Binding an antibody Fv to a winged helix-turn-helix regulator

This site poses a mixed chemical problem: acidic, basic and greasy side chains sit close together on helices and loops, so a binder has to cover hydrophobic surface without stranding a charge. The target is a winged helix-turn-helix transcriptional regulator from the Terrabacteria group, possibly just one domain of it.

Target sequence: MPKRQDDVLSGVLNDVLADKIIEVIQNDPKITQVELVKILNIPYRSLQRKMDEMKDSGRIERIGGKRYGHWKINE

Starting Fv: VH: QVQLVQSGAEVKKPGASVKVSCKASGYTFTGYSMNWVRQAPGQGLEWIGWISPNNGFTKYNEKFKGRVTMTRDTSISTAYMELSRLRSDDTAVYYCATNEPGSPFLMAYWGQGTLVTVSS VL: DIQMTQSPSSLSASVGDRVTITCKASQNVGDYLAWFQQKPGKAPKALIYSASNLASGVPSRFSGSGSGTDFTLTISSLQPEDFATYYCQQVSSYPLTFGQGTKLEIK

Co-folded model of the target and the binder:
Amino acid sequence: MPKRQDDVLSGVLNDVLADKIIEVIQNDPKITQVELVKILNIPYRSLQRKMDEMKDSGRIERIGGKRYGHWKINE
Amino acid sequence: QVQLVQSGAEVKKPGASVKVSCKASGYTFTGYSMNWVRQAPGQGLEWIGWISPNNGFTKYNEKFKGRVTMTRDTSISTAYMELSRLRSDDTAVYYCATNEPGSPFLMAYWGQGTLVTVSS
Amino acid sequence: DIQMTQSPSSLSASVGDRVTITCKASQNVGDYLAWFQQKPGKAPKALIYSASNLASGVPSRFSGSGSGTDFTLTISSLQPEDFATYYCQQVSSYPLTFGQGTKLEIK
Repeated sequence: MPKRQDDVLSGVLNDVLADKIIEVIQNDPKITQVELVKILNIPYRSLQRKMDEMKDSGRIERIGGKRYGHWKINE
Repeated sequence: QVQLVQSGAEVKKPGASVKVSCKASGYTFTGYSMNWVRQAPGQGLEWIGWISPNNGFTKYNEKFKGRVTMTRDTSISTAYMELSRLRSDDTAVYYCATNEPGSPFLMAYWGQGTLVTVSS
Repeated sequence: DIQMTQSPSSLSASVGDRVTITCKASQNVGDYLAWFQQKPGKAPKALIYSASNLASGVPSRFSGSGSGTDFTLTISSLQPEDFATYYCQQVSSYPLTFGQGTKLEIK
């Protein structure tokens, strides 16, 4: 699925969001992305994109399934 | 009624260190990042860094690398910022500031400020 | 580092005026932009988060707009208590950076 041009070319570097996601996951490793959206008060697509980046870079990892799994932080 | 109460004013000589405290009340201390921001007399605001009180993780402004240390004591809900090898241009009011629930990117609550004066 | 440049640096206005202050980021910060008000001798007070959302307890005469690199704080009808210095802050990238401030004076 092609990404929108503005999503790719926006160039928004959001290292702060990554650290806030880590902080919440450390307190609640079983948290879902829906719950994360509510706590962080950001658009779901923005969270999803950032978490995909963090998974791709190996910074976080989903252990087990989406429903009963948990987040592992690699550092 | 979130409240951040900082330690009192300090007068220091160049080369010394200062440690400012920030005691939090009215919220779950370990649940929110604590930022430190300074303001030199007549100047704007400058972010120094933040600490996660839960695990002690810190992120520092590179400008202060090697001279700043942020710590906390969760048993008394208190955060600390220590700045070493002080020089006259470190004279400023130092603030602690924390986020609020639902706005994790907003420094919503601020301490009263701590004046640190560095003079020979 | 992302530089935040405010315009104007200072202005004079009368009670009842509509006031606009701008903030320009040197790089795209999305909507990760906050506004603060500061009075002499006091800590900053949060006004706006995420570019356009009012912080708790802030009067509705304050509004924020913009995204990316160009942002605006508007006071629709200036009140005596609004004479202060205003700062924008980007919260997208480290180090977190503030604008140089805009001083709003009575005239």

All structures and outcomes here are computed, and none has been checked by experiment. Numbering is sequential along each chain, not by an antibody scheme. Binder residues are marked heavy or light, and unmarked residues belong to the target. Each round applies swaps to the best design so far, which I call the template.

1. The first swap is heavy F105→P, in CDR-H3, where the phenylalanine packs against V16, L17 and K20. Applied to the template, it is predicted to strongly disfavor binding and is dropped. The variant has no reliable pose to inspect, but proline probably both removes a hydrophobic anchor and constrains the loop.

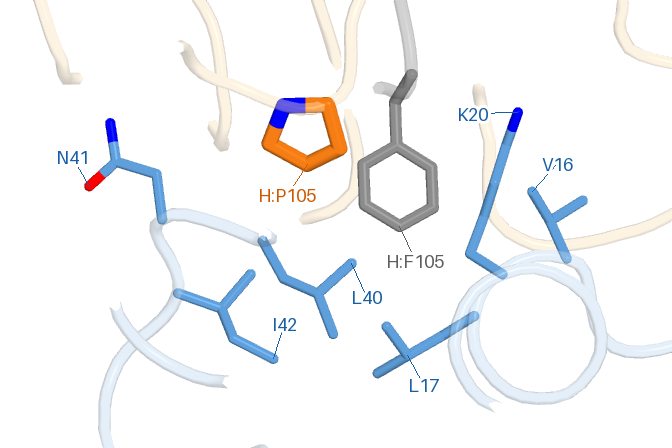
Heavy F105→P near target V16, L17 and K20, with the old side chain gray, the new one orange and target residues blue. These views use one predicted model apiece and draw its polar contacts as dashes; the description keeps to bonds found in a majority of the models.

2. Next is light D31→Q + V91→D. Light D31 (CDR-L1) has no steady contact, and light V91 (CDR-L3) only grazes V16. The variant gains predicted affinity and becomes the template. Light Q31 hydrogen-bonds to the N41 backbone, while light D91 still just brushes V16. Heavy P104 adds packing on K20 and I39, though several heavy-chain hydrogen bonds go. Neither swap can take the credit alone.

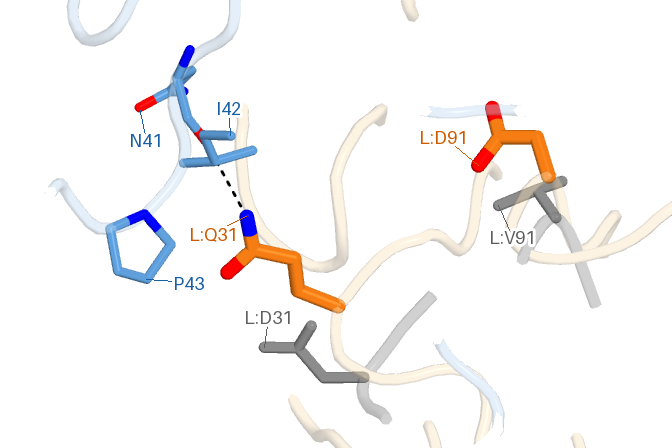
Light D31→Q + V91→D, with target N41, I42 and P43.

3. This round combines heavy P104→L + light Y32→W. The CDR-H3 proline packs on K20, V24, I39 and L40 and hydrogen-bonds to K20 through its backbone. The CDR-L1 tyrosine rests on I42. The change greatly decreases predicted affinity, so the template stays. Heavy L104 loses L40, while light W32 keeps I42. These modest differences do not explain so large a drop.

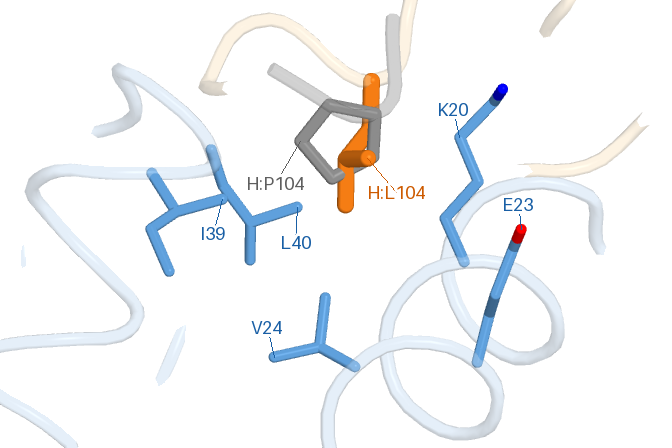
Heavy P104→L, with target K20, V24, I39 and L40.

4. Heavy P104→W + light N28→A replaces the same proline, along with a CDR-L1 asparagine that has no steady contact. The pair is predicted to disfavor binding and is set aside. Heavy W104 keeps the proline's partners and adds E23, and light A28 stays off the target. Light N53 and light S92 lose hydrogen bonds, so the extra bulk may disturb the fit elsewhere.

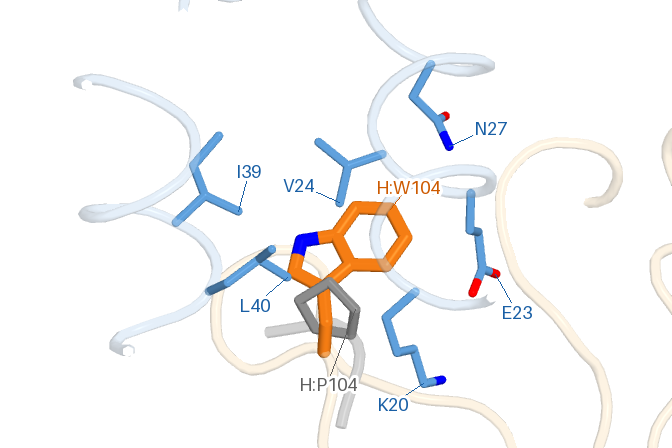
Heavy P104→W, with target K20, E23, V24, I39 and L40.

5. Now heavy P104→L is made alone, again replacing the proline against K20, V24, I39 and L40. The variant loses predicted affinity and is not kept. Leucine packs only on K20 and V24, and the backbone hydrogen bond is gone. Proline's compact, rigid ring probably holds the loop in a shape that suits this patch. The loss is smaller than in round 3, suggesting that light W32 added a cost there.

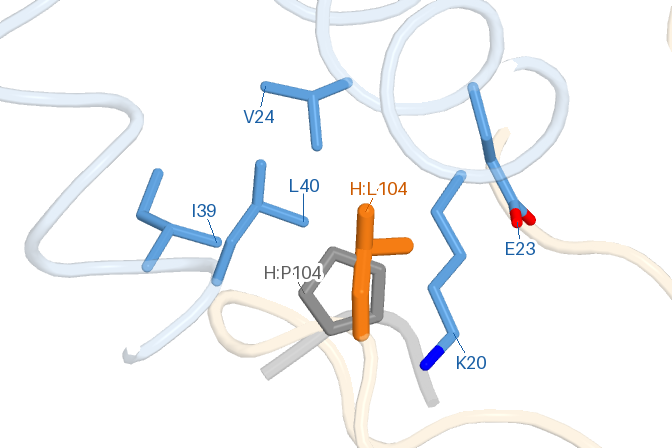
Heavy P104→L, with target K20, V24, I39 and L40.

6. Light Y32→N + D91→I changes the residues that pack on I42 and graze V16, respectively. Predicted affinity is essentially unaltered, and the template stands. Both new residues hydrogen-bond to K20, light I91 through its backbone, and the isoleucine also packs on it. Heavy P104 loses its own bond to K20, so this looks like an even trade.

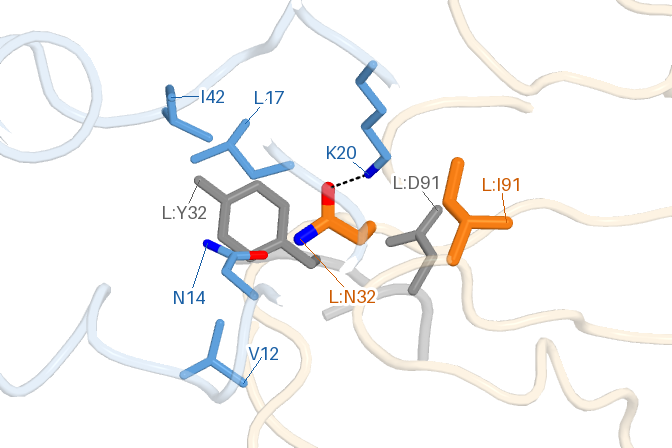
Light Y32→N + D91→I, with target K20 and I42.

7. In heavy Y32→R + light G30→Y, the CDR-H1 tyrosine barely reaches E23 and N27, and the CDR-L1 glycine has no steady contact. Applied to the template, the pair disfavors binding in the model and is discarded. The arginine skims E23 without forming a salt bridge, and the new tyrosine finds no partner. Two light-chain hydrogen bonds go, but either swap could be responsible.

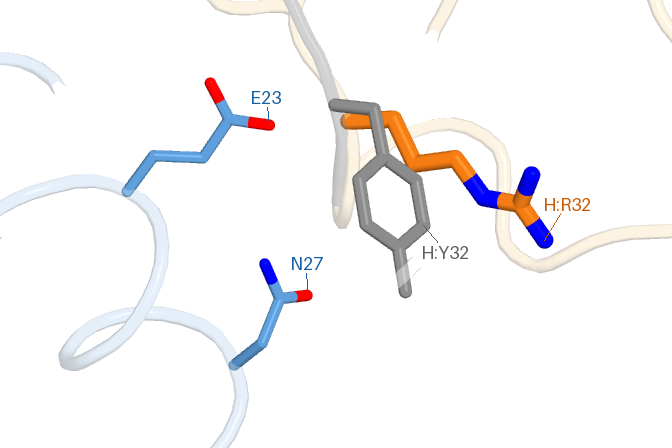
Heavy Y32→R, with target E23 and N27.

8. Heavy K59→R alters a CDR-H2 lysine that, in this template, only brushes D19. The variant keeps about the same predicted affinity and is not adopted. The arginine forms a salt bridge with D19 and hydrogen bonds to N14 and the L13 backbone. It also approaches the target's own R59, and that repulsion may offset the gains.

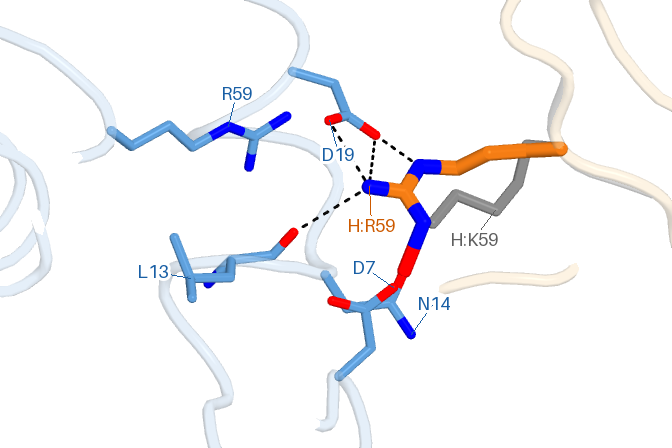
Heavy K59→R, with the old binder laid onto the new pose and target L13, N14, D19 and R59 drawn.

9. Heavy S33→Y replaces a CDR-H1 serine that hydrogen-bonds to E23 through both side chain and backbone. The change increases predicted affinity and is carried forward. Tyrosine keeps the backbone bond, packs on D19 and E23, and hydrogen-bonds to the D19 backbone. Its ring likely covers helix surface that serine cannot reach, while still offering a polar tip.

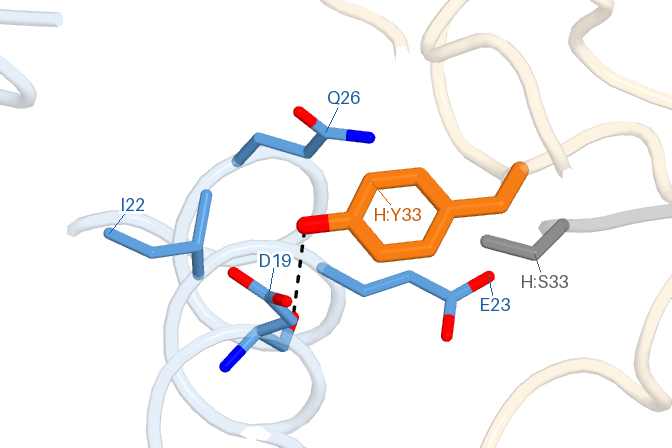
Heavy S33→Y, with target D19, I22, E23 and Q26.

10. Heavy Y32→F removes the hydroxyl from a tyrosine that now packs on N27 and hydrogen-bonds to it. The swap is predicted to be binding-neutral, leaving the template unchanged. Phenylalanine keeps the packing without the bond, which suggests that bond is worth little.

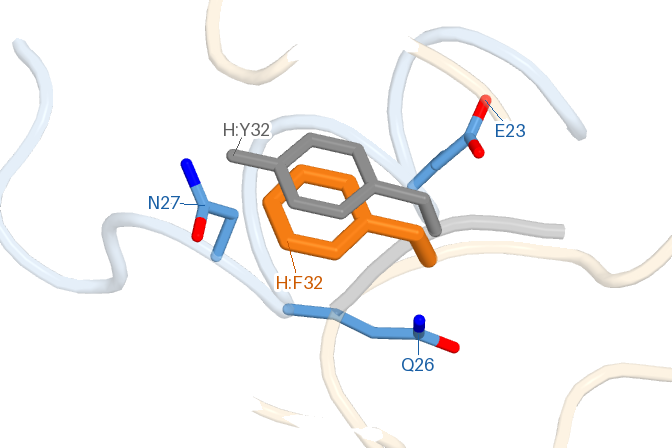
Heavy Y32→F, with target E23, Q26 and N27.

11. Heavy Y32→S takes away the same N27-contacting ring altogether. The variant gains predicted affinity and is the new template. Serine only grazes E23 and Q26, and a few contacts disappear elsewhere, so the contacts do not explain the gain. Perhaps a small residue lets the loop settle better than tyrosine, phenylalanine or arginine does.

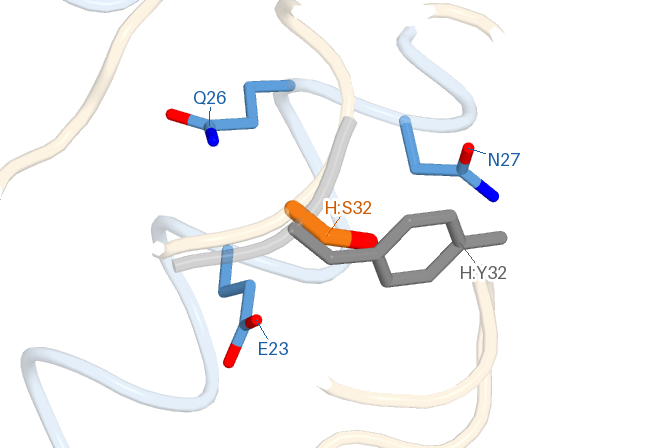
Heavy Y32→S, with target E23, Q26 and N27.

12. Heavy F57→R changes a CDR-H2 phenylalanine that packs on E75. It increases the computed affinity and joins the template. The arginine takes over a D19 salt bridge that heavy K59 makes in the preceding template, and light Y32 gains a bond to the N41 backbone. A cation plausibly suits this acidic spot better than a ring, even with the target's R59 close by.

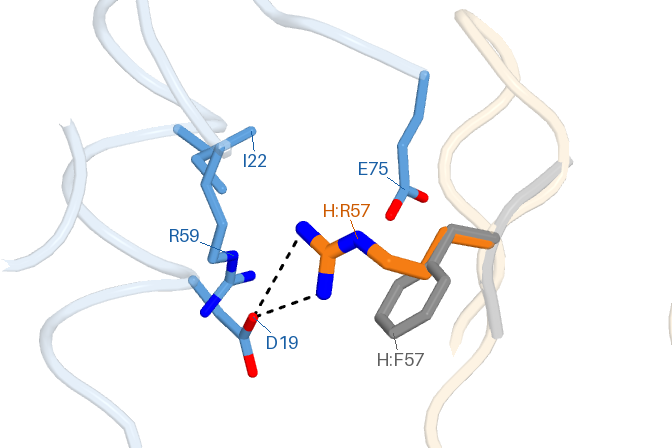
Heavy F57→R, with target D19, R59 and E75.

13. This round pairs heavy Y33→I + light Y32→W. Heavy Y33 packs and hydrogen-bonds at D19 and E23. Light Y32 now packs on V12 and L13 and bonds to the L40 and N41 backbones. The pair is predicted to strongly disfavor binding and is dropped. The pose shifts, isoleucine holds only E23, and tryptophan packs on K20, L40 and I42 without those bonds. Losing both hydroxyls is a plausible cause, though the two effects cannot be separated.

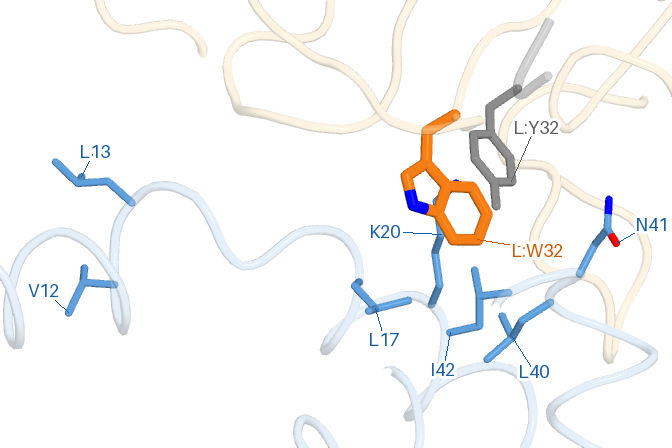
Light Y32→W, with target V12, L13, K20, L40, N41 and I42.

14. Light D91→V restores the starting residue, replacing an aspartate that by now forms a salt bridge with K20. The variant keeps roughly its predicted affinity, so the template retains aspartate. Valine barely contacts L13 and V16. The bridge seems dispensable, perhaps because desolvating the two charges costs about what pairing them returns.

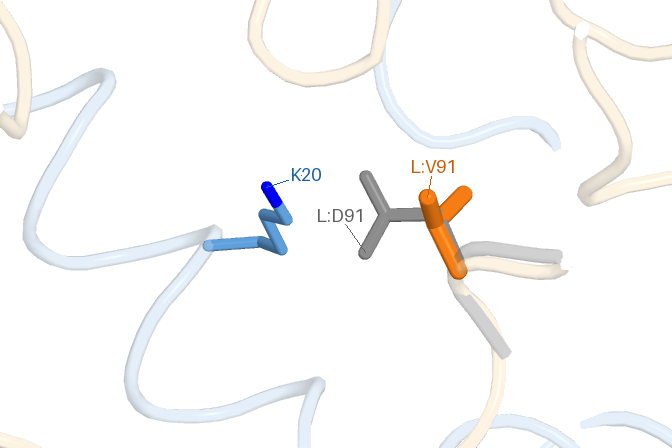
Light D91→V, with target K20.

15. Light Y32→L, made alone, replaces the tyrosine that spans V12, L13 and the L40 and N41 backbones. The change decreases predicted affinity and is not kept. Leucine merely grazes L40, and the light D91 salt bridge is lost. Tyrosine's combination of shape and hydrogen bonding probably matters here, as tryptophan also appears only in losing variants. Polar asparagine was tolerated, but with a second swap in an earlier template.

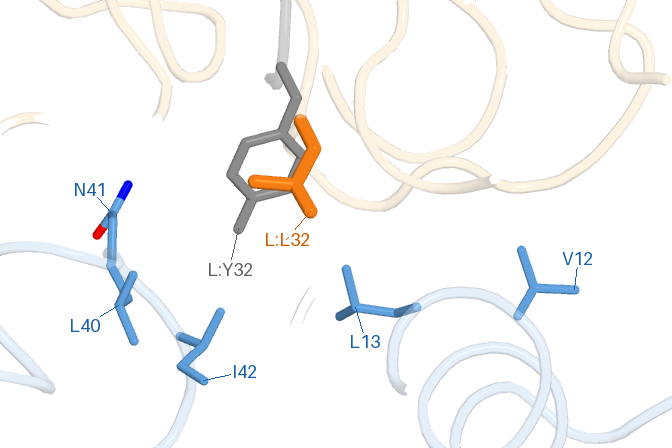
Light Y32→L, with target V12, L13, L40 and N41.

The best design overall is the round 12 template, carrying heavy Y32→S + S33→Y + F57→R and light D31→Q + V91→D. Its interface is confidently modelled, and it is predicted to bind far better than the start.

Final sequence: VH: QVQLVQSGAEVKKPGASVKVSCKASGYTFTGSYMNWVRQAPGQGLEWIGWISPNNGRTKYNEKFKGRVTMTRDTSISTAYMELSRLRSDDTAVYYCATNEPGSPFLMAYWGQGTLVTVSS VL: DIQMTQSPSSLSASVGDRVTITCKASQNVGQYLAWFQQKPGKAPKALIYSASNLASGVPSRFSGSGSGTDFTLTISSLQPEDFATYYCQQDSSYPLTFGQGTKLEIK

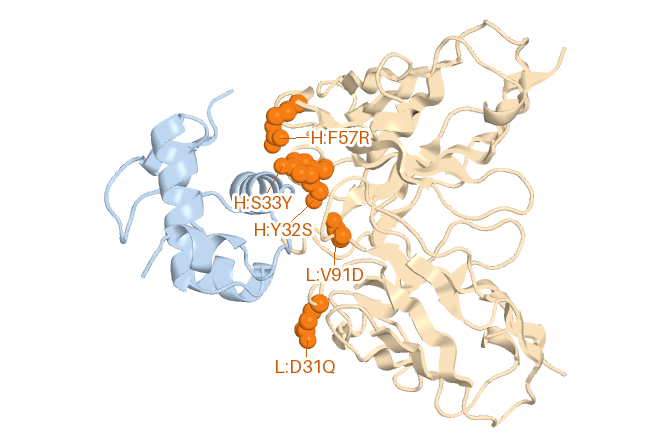
The final complex, with the target pale blue, the binder pale orange and side chains that differ from the start as orange spheres.

So what does this target want? The predictions favor rigid, hydrophobic CDR-H3 contacts: heavy P104 against K20, V24 and I39, and heavy F105 against L13, K20 and L40. On the acidic face, they favor tyrosine at heavy 33 across D19 and E23, arginine at heavy 57 to pair with D19, and small serine at heavy 32. The unvaried heavy W50 and light Y94 also contact D19. At light 32, they favor tyrosine, which links hydrophobic packing to backbone hydrogen bonds, while light 91 tolerates either aspartate or valine.

The predictions argue against proline at heavy 105, larger replacements at heavy 104, and leucine or probably tryptophan at light 32. An added salt bridge or hydrogen bond does not by itself guarantee better predicted binding.